# An antibody Fv against the Rho-binding antiterminator

An arginine closes a leucine-rich helix on our target, the Rho-binding antiterminator of a Gammaproteobacteria bacterium. All structures and binding outcomes here come from computation, not measurement.

Target: MTTDYHPIGCDQHSVLELLALRQVPVEVQAITDDGAPSTCSGRVSDLLTRGGAEYLVVRDAGGQTTSIRLDRLVTISRRDGDVLWRRESVV

Starting Fv: VH: QVQLQQSGPRLVRPSQTLSLTCAISGDSKSNVDIWESWIRQSPSRGLEWLGRTVLQNTWKNYYAVSVKSRITVNPDTSRNQFTLQLNSVTPEDTALYYCARTEILIDTGEENTYWGQGTLVTVSS VL: QSALTQPASVSGSPGQSITISCTGTSSDPRLLAFVSWYQQHPDKAPKVLLYDVSYRPSGVSSRFSGSKSGNTASLTISGLQAEDQADYHCSSDLTIDKLVFGGGTKLTVL

Predicted starting complex, target first:
Amino acid sequence: MTTDYHPIGCDQHSVLELLALRQVPVEVQAITDDGAPSTCSGRVSDLLTRGGAEYLVVRDAGGQTTSIRLDRLVTISRRDGDVLWRRESVV
Amino acid sequence: QVQLQQSGPRLVRPSQTLSLTCAISGDSKSNVDIWESWIRQSPSRGLEWLGRTVLQNTWKNYYAVSVKSRITVNPDTSRNQFTLQLNSVTPEDTALYYCARTEILIDTGEENTYWGQGTLVTVSS
Amino acid sequence: QSALTQPASVSGSPGQSITISCTGTSSDPRLLAFVSWYQQHPDKAPKVLLYDVSYRPSGVSSRFSGSKSGNTASLTISGLQAEDQADYHCSSDLTIDKLVFGGGTKLTVL
């Protein structure tokens, strides 16, 4: 799998900043480095930059964090299913 | 209970800077994130959010696009207050200005918001 | 024009339930992600009734409840009382630097 990072659009990024500001409890649907679907649950706790890419940090109830590269995110929903963020369709 | 008391001028001339202060008193909770906001209200535009300063780890500022080039919101923890400065005002800035403070419990996310009494500011020649 | 639309007025009788709507003016489903509701009596500051669609701050009566479906958020007031006569506003955070308010709804208790 390629490691090149594709930044997301400014409006989409601004929503992720809002989620981190409010530390929203979410279910995240994403893609792993090898292209497989993945999920994680927790509160959005931060956005960080590492190695030329940006990551969404999700902290679970036990305090463990998962970092998800922003261009790997598919959807972010509340636990009741309410979609808060969705990657724009691939052409 | 947190109480907010506003102060500042009621009349400002066009092109000048509007400065308002929001003084904070009462018992604040210690384990909270803090949002300190300014909102204005006019008959023609209703309620309008202007901006906020936010404390999580450090203070960060967020401003409405419509005023971003002219606005500053500052925390002033040493004086238990926060301020609004709005530069280059016009008569369109005439409104009732409110300050608000939201305390968000870090453990639960529960929000409580307190409002100032409002300050009517007229911008006219 | 606001990104959120509210009816200009609603009315009800004491003891009844009423619902006030807050509808997004675009199809963006995130327009209502972080809806708050405010009560404002004449010559008073707004008071937060609900945040994050349905959460009540401490001290707010359980007669106030919130929900959303599709592109519309709703405030429901059950057991209407005379003191509920006020203006009601909705707001939503759309992005980190964009919070919008609806136009407000005047509730009359008959």

Binder residues carry H: (heavy chain) or L: (light chain), and unprefixed residues are the target's. Numbering is sequential along each chain. Each design modifies the template, the best design so far, initially the starting Fv.

## Design 1

Problem: Should L:Phe34Glu with L:Thr95Val be avoided?

Solution: Yes, predicted binding drops sharply. In the template, L:Phe34 of CDR-L1 rests against Leu18, Leu19, Arg22 and Val24, while L:Thr95 of CDR-L3 touches Ser14. The variant cannot be placed reliably on the target. A charge probably suits that greasy patch poorly, though the replacements are not tested separately.

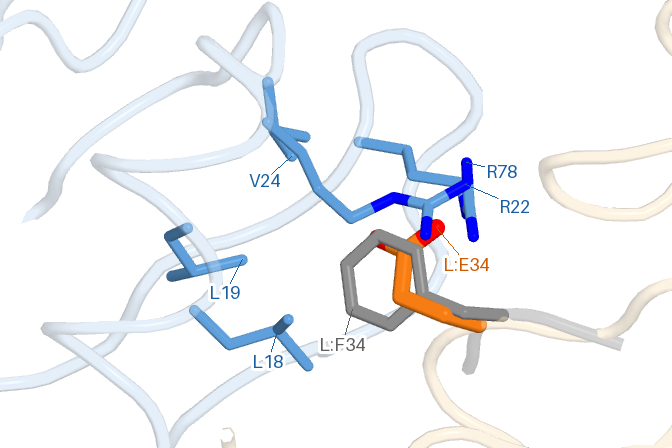
L:Phe34Glu is shown with the old side chain gray, the new one orange, and target residues Leu18, Leu19, Arg22 and Val24 blue. These views use one predicted model apiece and draw its polar contacts as dashes; only those that persist from model to model count as bonds in the text.

## Design 2

Problem: Is the interaction likely to be reinforced by L:Phe34Gln?

Solution: No, it is predicted to be undermined. Glutamine still meets Leu18 and hydrogen-bonds to Arg22, but gives up Leu19 and Val24, and heavy-chain contacts rearrange. A polar amide apparently cannot replace the ring's hydrophobic coverage.

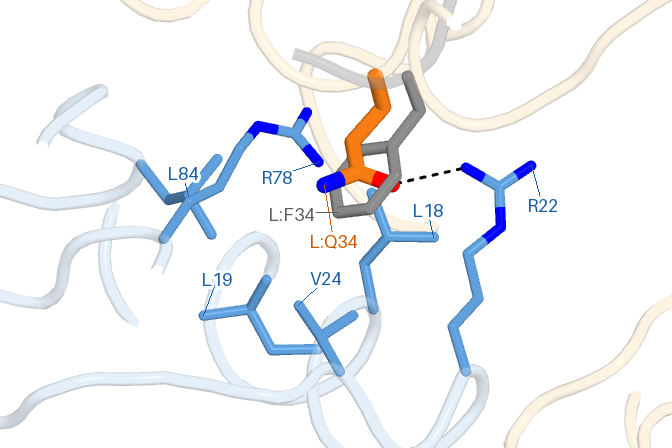
L:Phe34Gln is shown with Leu18, Leu19, Arg22 and Val24.

## Design 3

Problem: Would one anticipate weaker binding from H:Gln56Gly with L:Ile96Val?

Solution: No, comparable binding is expected, and the template stays. In CDR-H2, glycine forfeits glutamine's packing against Leu21 and its hydrogen bond to that residue's backbone. In CDR-L3, valine still covers Glu17, Leu18 and Leu21. A new hydrogen bond from framework H:Tyr62 to Glu17 may offset the loss.

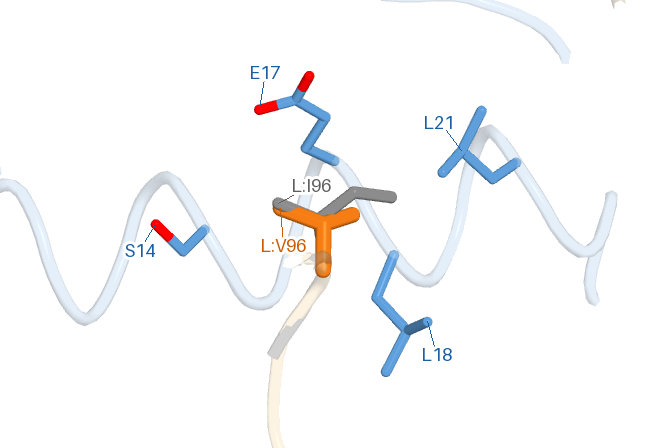
L:Ile96Val is shown with Ser14, Glu17, Leu18 and Leu21.

## Design 4

Problem: Does L:Arg30Tyr make this a better binder?

Solution: No, it is predicted to be much the same. This CDR-L1 position leaves Val15 to lie against Leu84 and Trp85 and hydrogen-bond to the Arg86 backbone. It seems to trade one foothold for an equivalent one.

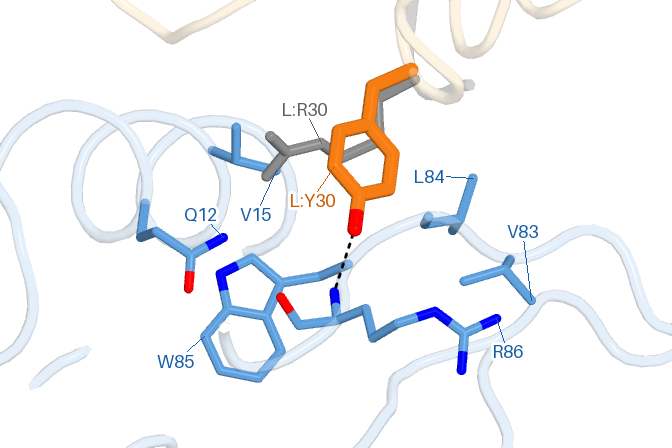
L:Arg30Tyr is shown with Val15, Leu84, Trp85 and Arg86.

## Design 5

Problem: Should H:Gln56Lys with L:Thr95Ser be avoided?

Solution: No, the pair boosts predicted binding, and this design becomes the template. H:Lys56 leaves Leu21 for Ala20 and Asp46, whose charge complements its own, and hydrogen-bonds to the Ser45 backbone. The smaller L:Ser95 touches Val15 as well as Ser14, and H:Tyr62 bonds to Glu17. This comparison alone cannot apportion the credit.

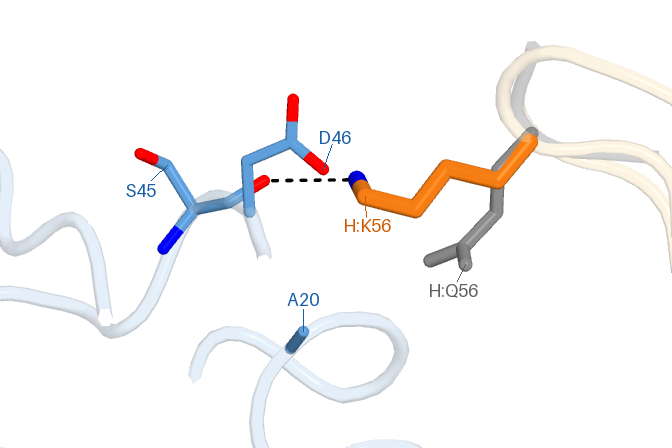
H:Gln56Lys is shown with Ala20, Ser45 and Asp46, the old binder laid onto the new pose.

## Design 6

Problem: Is the interaction likely to be reinforced by H:Glu111Ala with L:Asp52Ser?

Solution: No, it is predicted to stay about as it is. H:Glu111 of CDR-H3 gives up its salt bridge to Arg22, and L:Asp52 of CDR-L2 its bridge to Arg78. Such pairs may earn little more than it costs to strip water from their charges.

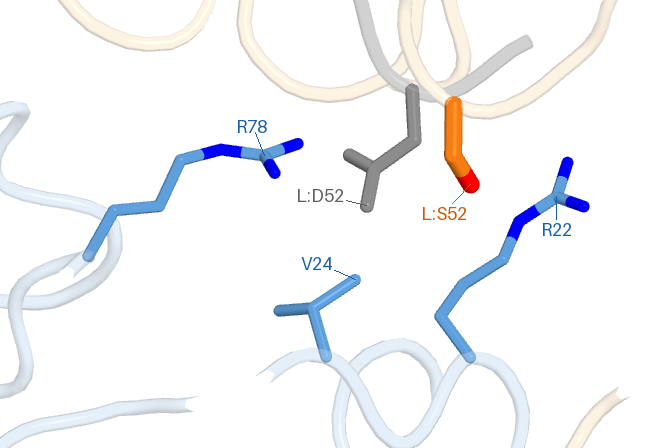
L:Asp52Ser is shown with Arg22, Val24 and Arg78.

## Design 7

Problem: Would one anticipate the L:Ala33Leu variant to bind less well than the template?

Solution: No, similar binding is expected. This CDR-L1 residue keeps its backbone hydrogen bond to Arg78, and leucine additionally reaches Val15 and Leu84. The contacts do not explain why the extra packing brings no gain.

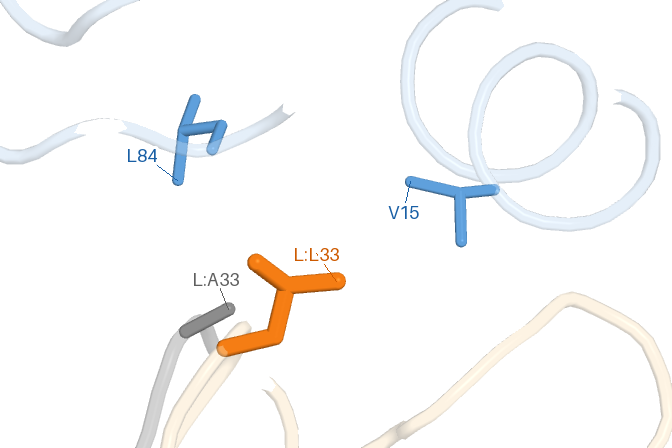
L:Ala33Leu is shown with Val15 and Leu84.

## Design 8

Problem: Does H:Lys56Arg with L:Val53Ile make a better binder?

Solution: No, modelled binding hardly differs. Arginine leaves Ser45 and Asp46, instead bonding to the Ala20 backbone and leaning on Leu21, apparently an even exchange. In CDR-L2, L:Val53 only grazes Arg78, and isoleucine makes no lasting contact.

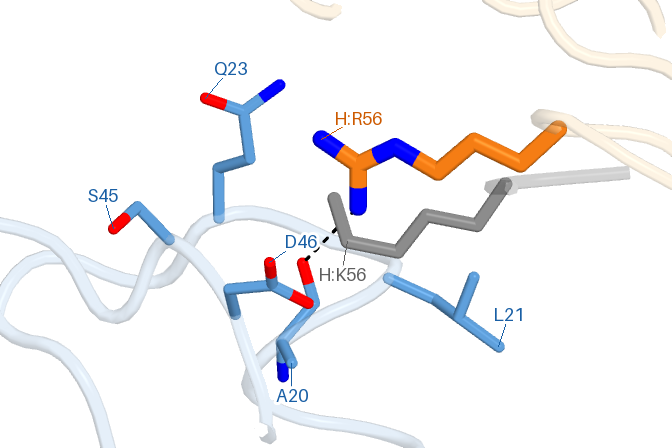
H:Lys56Arg is shown with Ala20, Leu21, Ser45 and Asp46.

## Design 9

Problem: Should L:Asp52Tyr with L:Ile96Leu be avoided?

Solution: Yes, predicted binding drops. Tyrosine exchanges the Arg78 salt bridge for contact with Val24 and Pro25. Leucine keeps Glu17 and Leu18 but loses Leu21 and Ser14, including a backbone-to-backbone hydrogen bond with the latter. Since Design 6 tolerates losing the bridge, leucine's branching or tyrosine's bulk is the likelier cause.

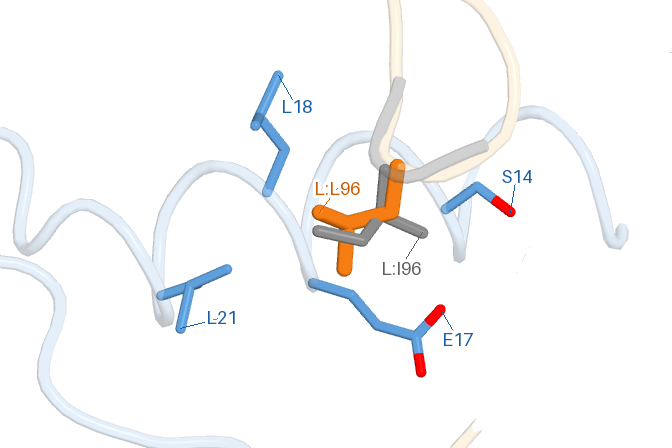
L:Ile96Leu is shown with Ser14, Glu17, Leu18 and Leu21.

## Design 10

Problem: Is the interaction likely to be reinforced by H:Asp107Val with L:Asp93Glu?

Solution: No, the prediction leaves it roughly unchanged. Neither side chain at H:107, in CDR-H3, engages the target steadily here. In CDR-L3, glutamate preserves aspartate's contact with Leu18 and salt bridge to Arg22, suggesting room for either acid.

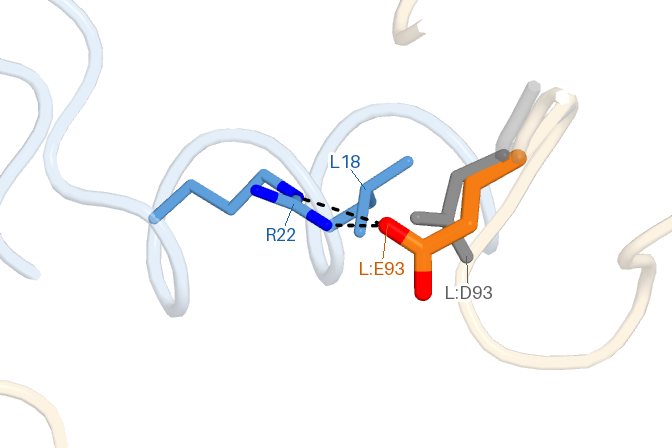
L:Asp93Glu is shown with Leu18 and Arg22.

## Design 11

Problem: Would one anticipate weaker binding from L:Phe34Trp with L:Ile96Leu?

Solution: Yes, far weaker binding is expected. Tryptophan touches the same residues as phenylalanine, including Leu84 in this template, while leucine again loses the packing and backbone bond at Ser14. The larger ring may crowd its site, but the contacts do not show this, and neither replacement is isolated.

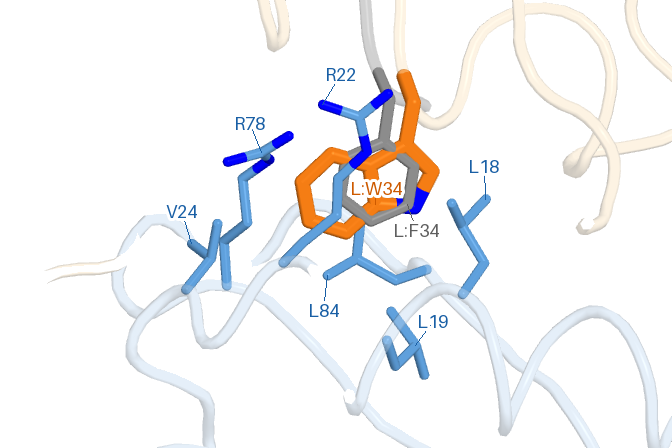
L:Phe34Trp is shown with Leu18, Leu19, Arg22, Val24 and Leu84.

## Design 12

Problem: Does H:Lys56Gly with L:Ile96Val make a better binder?

Solution: No, it is computed to be about equal. Glycine abandons Ala20, Ser45 and Asp46. Valine, β-branched like isoleucine, retains the helix contacts and the Ser14 backbone bond. This design differs from Design 3 only by L:Ser95 yet matches a better template, indirectly suggesting that the serine helps.

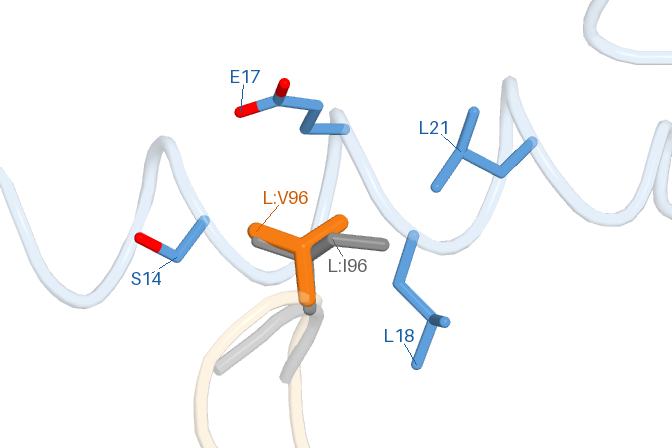
L:Ile96Val is shown with Ser14, Glu17, Leu18 and Leu21.

## Design 13

Problem: Should H:Asp33Asn be avoided?

Solution: No, it raises predicted binding and joins the template. The CDR-H1 aspartate only brushes Leu21 and Gln23, whereas asparagine settles against Leu21 and hydrogen-bonds to its backbone. H:Ile104 also gains contact with Arg22. The amide probably helps because it can donate a hydrogen bond to a carbonyl, which a carboxylate cannot.

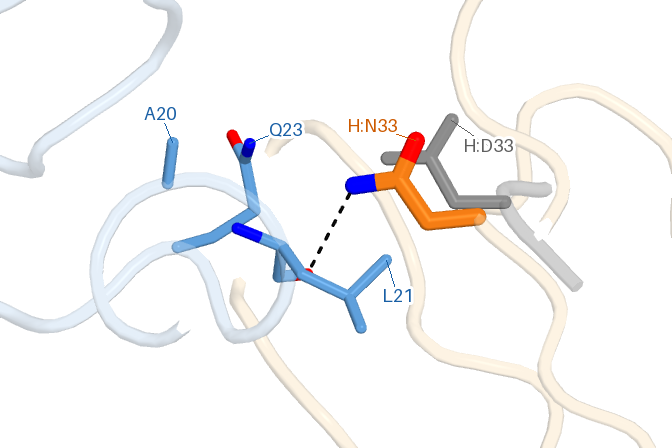
H:Asp33Asn is shown with Ala20, Leu21 and Gln23.

## Design 14

Problem: Is the interaction likely to be reinforced by L:Arg30Ile?

Solution: No, little change is predicted. Arginine lies against Val15, while isoleucine merely skims Val15 and Leu84. With tyrosine also tolerated, this position appears to contribute little.

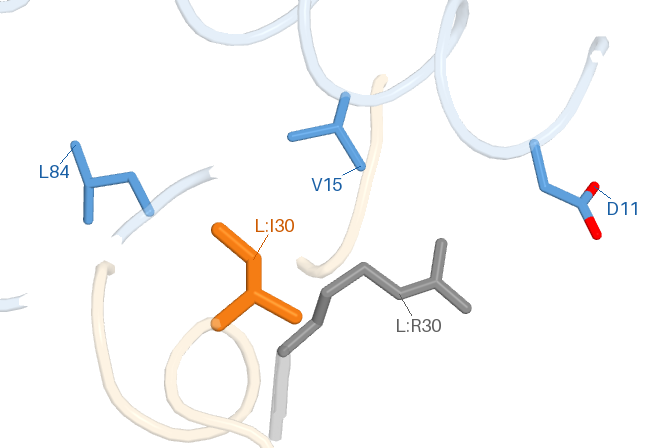
L:Arg30Ile is shown with Asp11, Val15 and Leu84.

## Design 15

Problem: Would one anticipate weaker binding from H:Trp35Val with H:Lys56Gln?

Solution: No, better binding is expected, and both replacements enter the template. In CDR-H1, tryptophan spans Leu18, Leu21 and Arg22, whereas valine touches only Leu21. Glutamine keeps lysine's bond to the Ser45 backbone and trades Asp46 for packing and a backbone bond at Ala20. Elsewhere, H:Asn57 bonds to Asp46 and the H:Asp107 backbone to Arg43, while L:Ile96 loses Leu18. Removing bulk may let the heavy chain settle toward the target's strands, though neither replacement is tested alone.

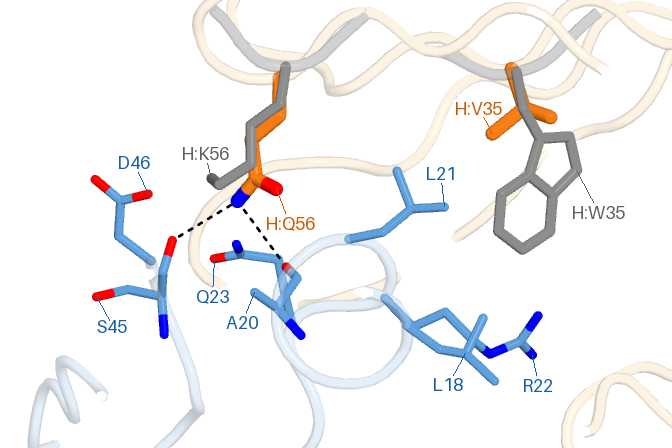
H:Lys56Gln and H:Trp35Val are shown with Leu18, Ala20, Leu21, Arg22, Ser45 and Asp46.

## What this target wants

Design 15 is the best overall, with a confidently modelled interface and far better predicted binding than the start. It carries H:Asp33Asn, H:Trp35Val and L:Thr95Ser, with H:56 back at glutamine.

Final Fv: VH: QVQLQQSGPRLVRPSQTLSLTCAISGDSKSNVNIVESWIRQSPSRGLEWLGRTVLQNTWKNYYAVSVKSRITVNPDTSRNQFTLQLNSVTPEDTALYYCARTEILIDTGEENTYWGQGTLVTVSS VL: QSALTQPASVSGSPGQSITISCTGTSSDPRLLAFVSWYQQHPDKAPKVLLYDVSYRPSGVSSRFSGSKSGNTASLTISGLQAEDQADYHCSSDLSIDKLVFGGGTKLTVL

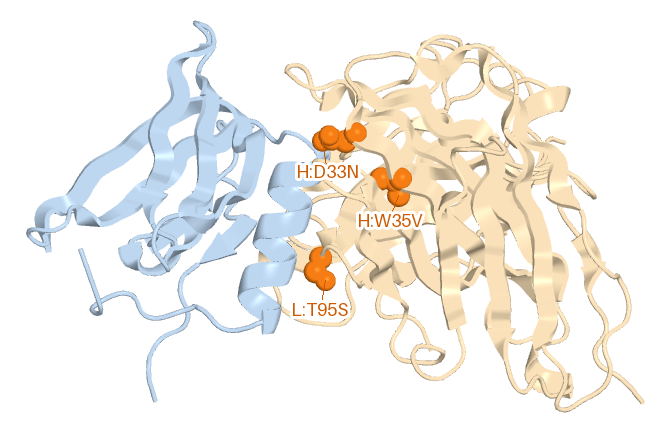
The whole complex is shown with the target pale blue, the binder pale orange, and side chains that differ from the start as orange spheres.

The predictions favor well-fitted hydrophobic side chains on the target helix: phenylalanine at L:34 over Leu18, Leu19, Arg22 and neighboring Val24, and isoleucine or valine at L:96, with its backbone bonded to Ser14. Around these they favor a small serine at L:95, asparagine at H:33 for the Leu21 backbone, and valine at H:35 together with glutamine at H:56.

Acids at L:93 and H:111 pair with Arg22, and one at L:52 with Arg78, although the H:111 and L:52 bridges appear dispensable. Positions L:30, L:33 and L:53 accept the replacements tried without predicted gain. The predictions argue against glutamate or glutamine at L:34, and against leucine at L:96 combined with either tryptophan at L:34 or tyrosine at L:52.